# Minibinder substitutions against a bacterial NTF2 family protein

The target was a bacterial protein of the nuclear transport factor 2 (NTF2) family, possibly a single domain of it.

Target sequence: MDIQQLQDEFAIRKLAEQYSDAANRVDAGLFRALWTADAEWIIGPPISRQFVGLDNIVTAFDHLLNSWDFFVQLSTSAHIQVTGATATANFYVNEIARSQPDGTNSNYNLARYTDELVKVDGAWLFRKRDYRVLYLDQTPLTGTAFHVR

Starting 92-residue minibinder: SEAATELARLGSFVFQMDALLGVDDNEENVTDPEATAAYIREQLRQMQQFAADNGYDVGDVDFDVDDPDLTVFDLIRLARELYDAIREAAAQ

The two are predicted to dock like this:
Amino acid sequence: MDIQQLQDEFAIRKLAEQYSDAANRVDAGLFRALWTADAEWIIGPPISRQFVGLDNIVTAFDHLLNSWDFFVQLSTSAHIQVTGATATANFYVNEIARSQPDGTNSNYNLARYTDELVKVDGAWLFRKRDYRVLYLDQTPLTGTAFHVR
Amino acid sequence: SEAATELARLGSFVFQMDALLGVDDNEENVTDPEATAAYIREQLRQMQQFAADNGYDVGDVDFDVDDPDLTVFDLIRLARELYDAIREAAAQ
Repeated sequence: MDIQQLQDEFAIRKLAEQYSDAANRVDAGLFRALWTADAEWIIGPPISRQFVGLDNIVTAFDHLLNSWDFFVQLSTSAHIQVTGATATANFYVNEIARSQPDGTNSNYNLARYTDELVKVDGAWLFRKRDYRVLYLDQTPLTGTAFHVR
Repeated sequence: SEAATELARLGSFVFQMDALLGVDDNEENVTDPEATAAYIREQLRQMQQFAADNGYDVGDVDFDVDDPDLTVFDLIRLARELYDAIREAAAQ
């Protein structure tokens, strides 16, 4: 692996970390900065939705992430393949959310992102990100949440 | 109880569907409508069975879950209506 490949892989890992951080902060500005203008955000089964274009993606992000009282997404187990100024990647996600402190409307998800990325003006951005649920448990999460936002 | 736990799980399902539906109602943004509809239909069947198993009267919510004319958005709306009826019956 040459130095450019190493730098590109680190940048793509950082982009995925920034994505999860933006989601955990519910920060639409940080989230917006991670995508190309023509990007696609796909939420796969069991409910299959897509949002095309940056304005639609950010509108969906605001709606979906502001529906939770508590939301944390952790992304890891990356597989990254860089080809010049394009890349593909997979990331596995551990994600919990609930709408109420008593555990009402709870989701525990294990999921996988399948990504297409492009390097634009020296920065890697998501062109396409497909979120696929692998395991879903909707029993109440009754633990104590310590909010930081 | 098992019934209370299942009711909570059904509530989480309906909440998730409401969140996804509330973003927009553009059917073109449902990328796999057949698989999505099949999932929601299966959840609706489980809700109907749960109501029957627990004696919950959901009388006003009368539909054929297999009606091929129901869109994904029709199915999500019916899921909310059925859940609300079950919750009302369970609170009696």

The site on the target included the strand and loop residues from Ile42 to Phe51, a helix carrying Ala60, His63 and Leu64, and further stretches around Asn105 and Gln138. All structures and binding effects described here were inferred by computation, not observed in experiments.

Each mutant was made from, and compared with, the parent sequence, meaning the best design up to that point. Substitutions always refer to the binder.

## F15V and L20F

This pair of substitutions in the first helix was predicted to diminish binding. In the parent, Phe15 lay against the target's Ser67, Trp68, Ser99 and Asn105, while Leu20 met its Ile47. The mutant could not be placed reliably on the target, so the effects of shrinking one side chain and enlarging the other could not be separated. Neither was kept.

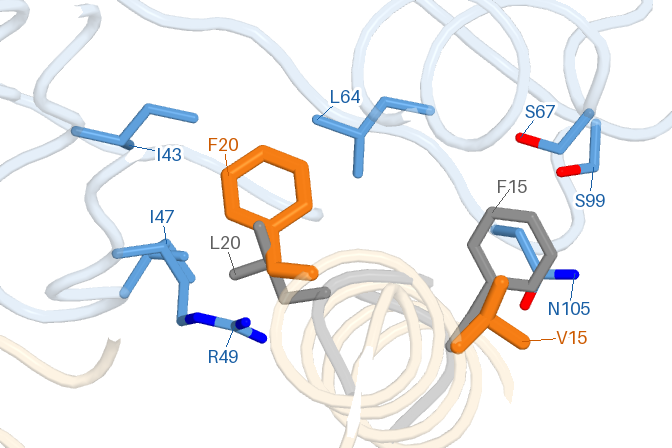
F15V and L20F near target Ile47, Leu64, Ser67 and Asn105, with old side chains in gray, new ones in orange and target residues in blue. In every panel, a dashed line is a polar contact in that particular model; some don't hold up in repeat predictions, and the text doesn't count them.

## V23A and D24N

With V23A and D24N together, predicted binding was essentially unchanged. Val23, at the end of the first helix, had touched the target's Phe51, Ala60, His63 and Leu64, and Asp24 in the following loop had formed a salt bridge with its Arg49. Both interactions disappeared, but the binder shifted: Ala23 met Arg49, and binder Gln16 reached target Pro46 and Asn107. These new contacts may have offset the losses. The parent was retained.

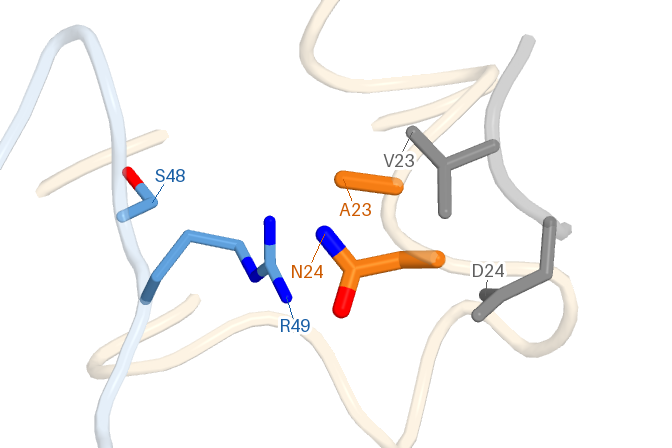
V23A and D24N beside target Ser48 and Arg49, with the old binder superimposed on the new pose.

## D32N

D32N was predicted to be neutral and was not adopted. This loop residue only grazed the target's Ser48, whether as aspartate or asparagine, suggesting that its charge mattered little.

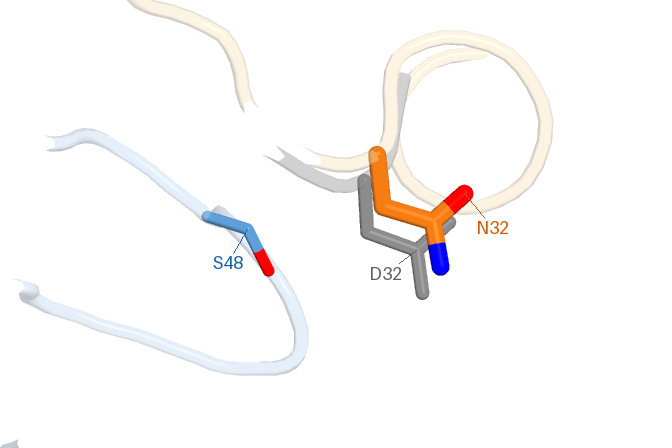
D32N next to target Ser48.

## N29R

N29R was expected to hurt binding. In the parent, loop residue Asn29 rested against the target's Gln50, and their backbones were hydrogen-bonded. With arginine, no dependable binding pose emerged. A long, positive side chain may have fitted poorly so close to target Arg49, and the mutant was dropped.

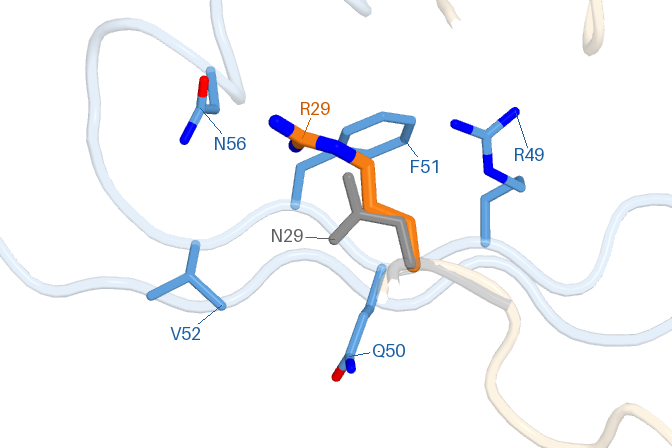
N29R near target Arg49, Gln50 and Phe51.

## Q16A

Predicted binding was reduced by Q16A. Gln16, in the first helix, had hydrogen-bonded to the target's Gln138, whereas alanine made no lasting contact. A new salt bridge between binder Asp32 and target Arg132 did not compensate. The position seemed to need a side chain long enough to reach the target, and glutamine stayed.

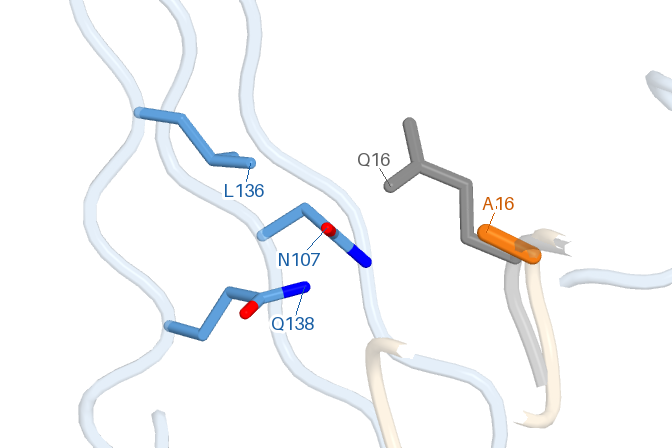
Q16A facing target Asn107, Leu136 and Gln138.

## N29L

The N29L mutant was predicted to be deleterious and was discarded. As with arginine, the model gave no trustworthy pose in place of the parent's pairing with target Gln50. Leucine is uncharged and close to asparagine in size, so charge alone could not explain both results. Asparagine may have helped the loop adopt the shape needed for backbone pairing.

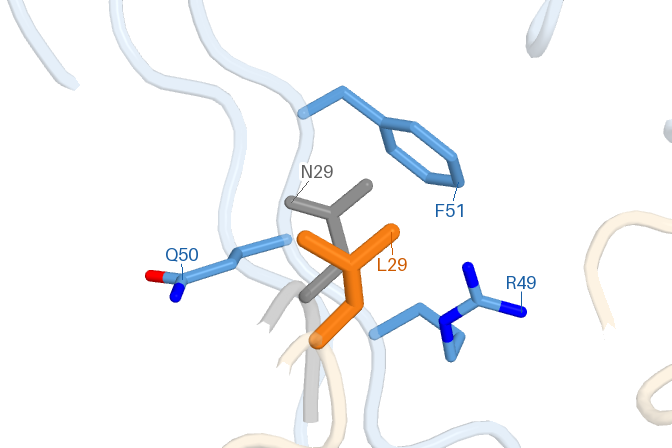
N29L alongside target Arg49, Gln50 and Phe51.

## G11N

G11N left predicted binding about the same. Gly11, in the first helix, had only brushed the target's Asn105, and asparagine was similarly peripheral beside Thr104. Elsewhere, binder Asp24 traded its salt bridge with target Arg49 for a hydrogen bond involving the backbone. The substitution was not carried forward.

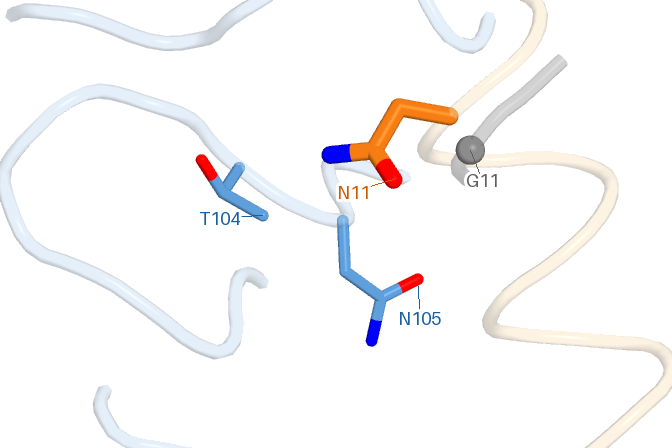
G11N near target Thr104 and Asn105.

## L20F

On its own, L20F was predicted to boost binding. Leucine had leaned on the target's Ile47, while phenylalanine also reached Ile43 and Leu64. The larger ring probably filled this hydrophobic patch more completely, and neighboring binder Leu21 came into contact with target Arg49. The result also pointed to F15V as the likely problem in the earlier pair. This mutant became the parent sequence.

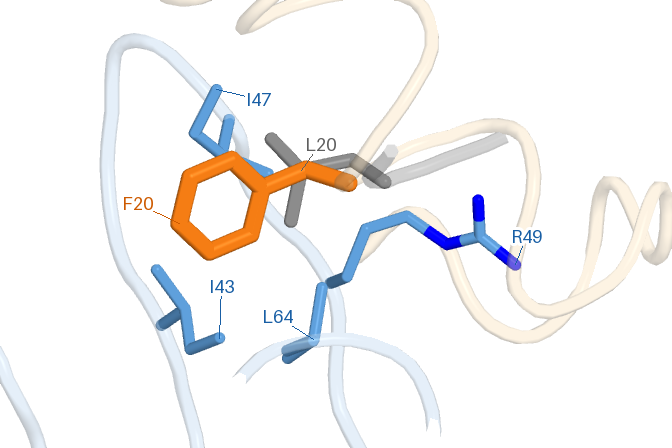
L20F among target Ile43, Ile47, Arg49 and Leu64.

## F15Y

F15Y was predicted to be neutral. In the current parent, Phe15 contacted the target's Trp68, Ser99 and Asn105, and tyrosine held on to Asn105 alone. The contacts did not explain why this cost so little, though the comparison with valine suggested a preference for an aromatic ring. Phenylalanine was retained.

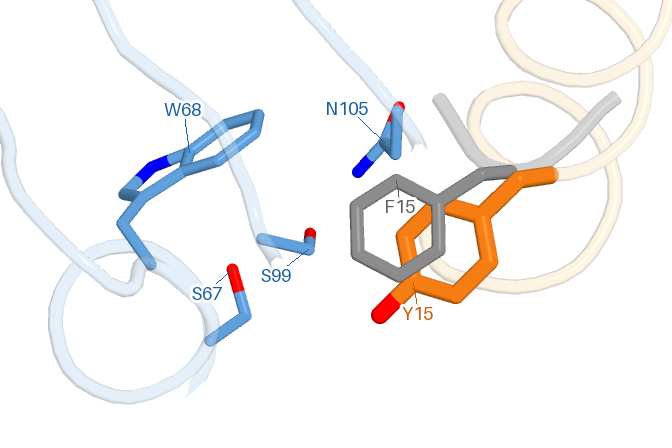
F15Y near target Ser67, Trp68, Ser99 and Asn105.

## F20L and N29W

Combining F20L with N29W was predicted to diminish binding sharply. The parent had Phe20 in the target's hydrophobic patch and Asn29 paired with its Gln50, but the mutant's placement was uncertain. Since F20L merely restored the starting leucine, which had supported a defined pose, the bulky tryptophan probably caused that uncertainty. Both substitutions were rejected.

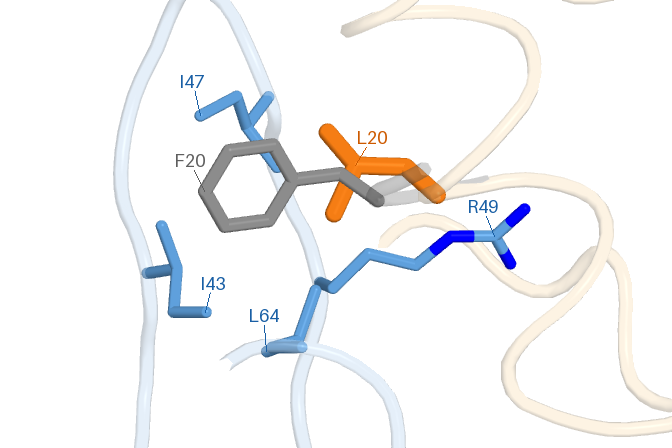
F20L, one of the two substitutions, near target Ile43, Ile47, Arg49 and Leu64.

## S12G

Predicted binding fell with S12G. Ser12, in the first helix, nestled among the target's Asn105, Ser106 and Gln138, with its hydroxyl hydrogen-bonded to the Ser106 backbone. Glycine kept only a backbone hydrogen bond to Gln138. Loss of the small polar anchor, perhaps compounded by glycine's tendency to loosen helices, was a plausible cause. Serine stayed.

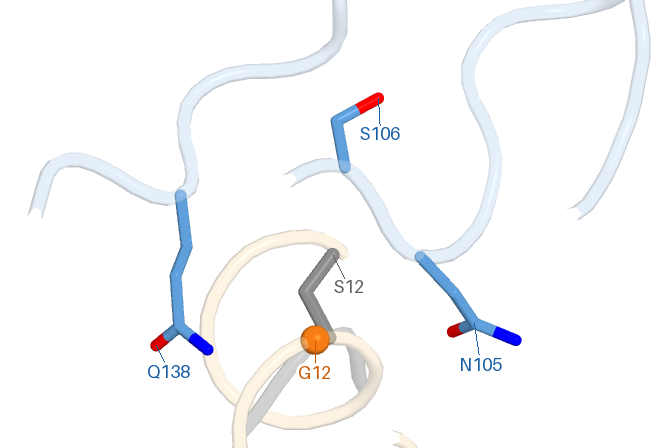
S12G beside target Asn105, Ser106 and Gln138.

## F20W

F20W was expected to hurt binding. Tryptophan kept phenylalanine's contacts with the target's Ile43, Ile47 and Leu64 and added Trp41 and Phe51. However, binder Gln16 lost its hydrogen bond to target Gln138, and binder Leu21 lost touch with target Arg49. The larger ring may have overfilled a space that leucine underfilled, so more contact did not mean a better fit. Phenylalanine remained.

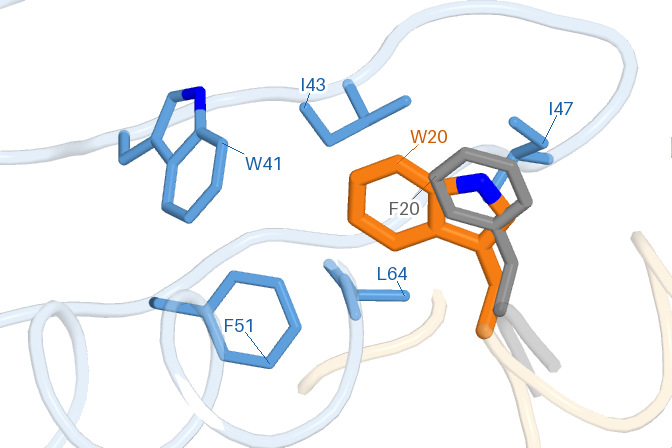
F20W among target Trp41, Ile43, Ile47, Phe51 and Leu64.

## L21Y

L21Y was predicted to boost binding substantially. Leu21, late in the first helix, had contacted the target's Arg49. Tyrosine lay against both Arg49 and Ile47 and hydrogen-bonded to the Ile47 backbone. It probably suited this spot because its ring could cover the arginine while its hydroxyl reached an exposed backbone group.

Binder Asn29 and Thr31 also gained hydrogen bonds to target Arg49 and Ser48, respectively. The bond from binder Gln16 to target Gln138 was lost, suggesting that it was dispensable. This mutant became the new parent.

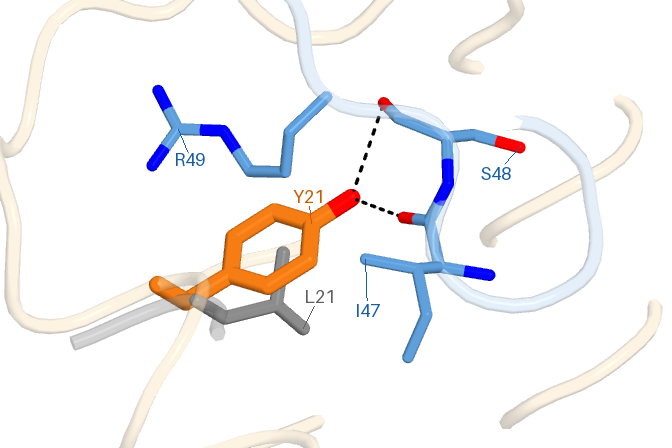
L21Y next to target Ile47, Ser48 and Arg49.

## M17N and D24N

Predicted binding was greatly reduced by M17N together with D24N. Met17, in the first helix, had rested on the target's Ile47, which the shorter, polar asparagine scarcely reached. Asn24 kept a backbone hydrogen bond to target Arg49 but lost the salt bridge, and binder Val23 slipped off target Phe51 and Leu64. Either substitution could have contributed, especially as D24N had been tolerated in a different combination and pose. Neither was kept.

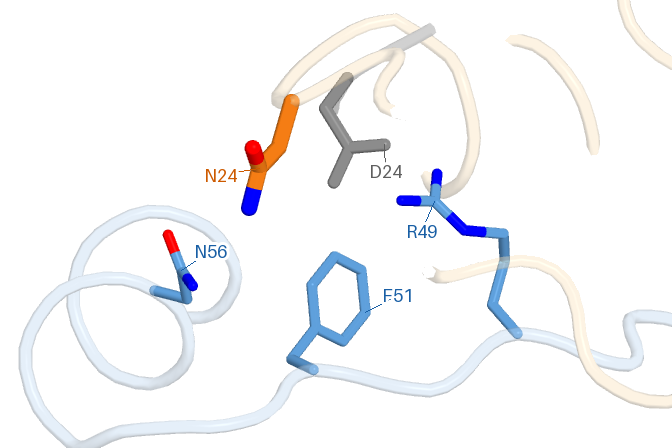
D24N, one of the two substitutions, near target Arg49, Phe51 and Asn56.

## N29D and T31S

The loop substitutions N29D and T31S were together predicted to be deleterious. Asp29 preserved the backbone pairing with the target's Gln50 and added a salt bridge to its Arg49. Ser31 gained a hydrogen bond to the target's Ile43 backbone but lost threonine's packing against Ser48 and Arg49. Binder Asp24 and Asn26 also lost backbone hydrogen bonds to Arg49. The added salt bridge may not have repaid these losses, although the responsible substitution was not isolated. The parent stood.

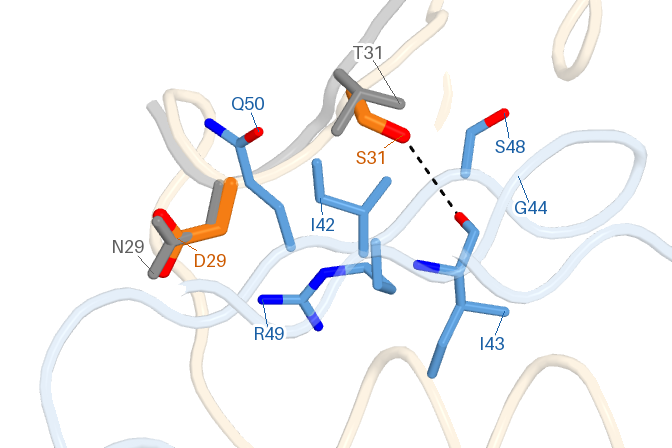
N29D and T31S along target Ile43, Ser48, Arg49 and Gln50.

## V23I

Predicted binding was unchanged by V23I. Isoleucine touched the same target residues as valine: Phe51, Ala60, His63 and Leu64. This surface apparently accepted either branched hydrophobic side chain, and valine was kept.

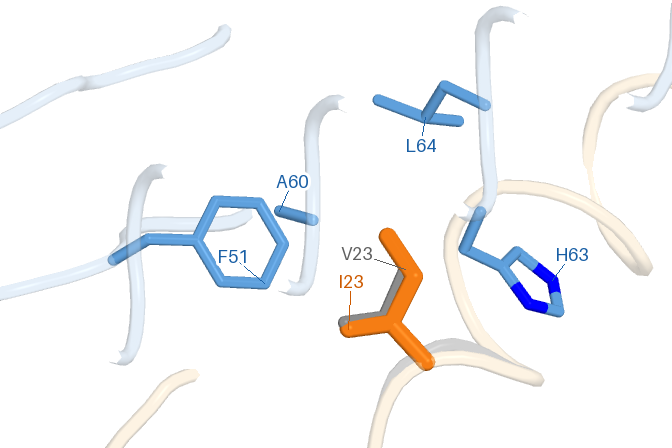
V23I against target Phe51, Ala60, His63 and Leu64.

## D24K

D24K was expected to hurt binding severely. Asp24 had held the target's Arg49 through a salt bridge and a backbone hydrogen bond, while lysine found no stable partner. Further along the loop, binder Glu28 and Thr31 also lost contacts. Placing a positive charge beside the arginine was probably more disruptive than simply removing the negative one. The mutant was discarded.

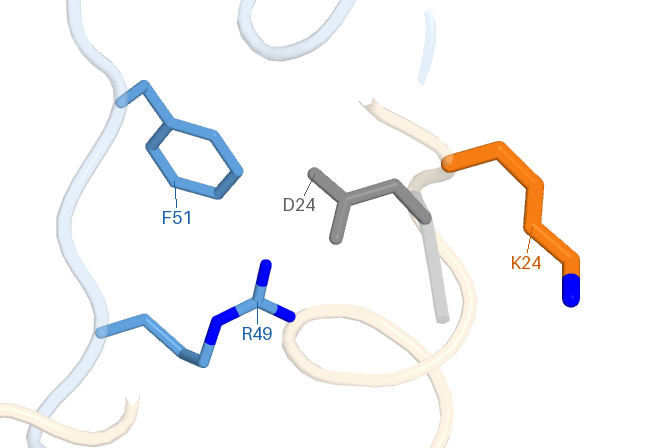
D24K near target Arg49 and Phe51.

## Q16M and D18E

Q16M and D18E, both in the first helix, were together predicted to be beneficial. In this parent, Gln16 lay against the target's Ile47, and methionine extended that contact to Leu136. Residue 18 had no consistent partner on the target as either aspartate or glutamate. Methionine's long, nonpolar side chain was the more obvious explanation, consistent with the poor result for alanine, but glutamate might have helped by stabilizing the helix. Both were carried forward.

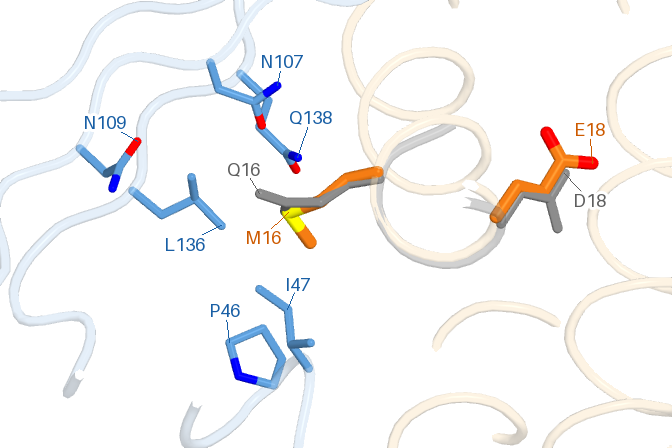
Q16M and D18E, with target Pro46, Ile47, Leu136 and Gln138.

## Final design

The best design carried Q16M, D18E, L20F and L21Y. Its predicted binding was greatly improved over the starting design, and its interface was modelled with confidence.

Final sequence: SEAATELARLGSFVFMMEAFYGVDDNEENVTDPEATAAYIREQLRQMQQFAADNGYDVGDVDFDVDDPDLTVFDLIRLARELYDAIREAAAQ

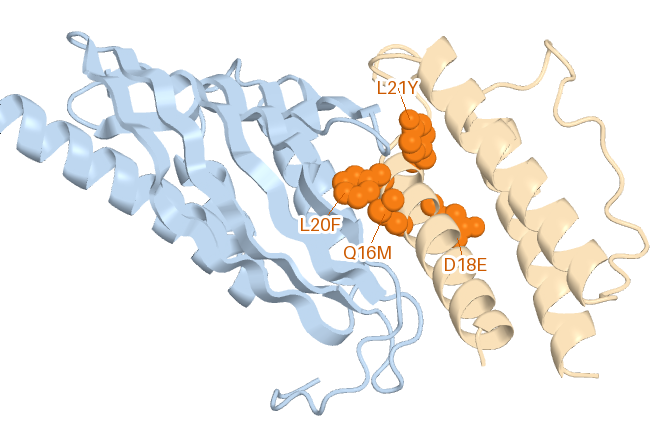
The final complex, with the target in pale blue, the binder in pale orange and side chains differing from the start as orange spheres.

## What the predictions favored

The first helix and the loop after it carried most of the interface. The predictions favored phenylalanine at binder position 20, filling the patch formed by target Ile43, Ile47 and Leu64, and tyrosine at 21, covering target Arg49 and bonding to the nearby backbone. Methionines at 16 and 17 supplied further nonpolar contact with Ile47, although their individual contributions were not isolated. Position 12 favored a small hydroxyl-bearing side chain, 15 an aromatic ring, and 23 accepted valine or isoleucine.

In the binder's loop, the favored arrangement was an acidic residue at 24 facing target Arg49, with Asn29 and Thr31 pairing backbone to backbone with target Gln50 and Ser48. Positions 11 and 32 tolerated asparagine without gain.

The predictions argued against positive charge at 24 or 29, hydrophobic replacements for Asn29, stripping back the side chains at 12 or 16, and enlarging position 20 to tryptophan.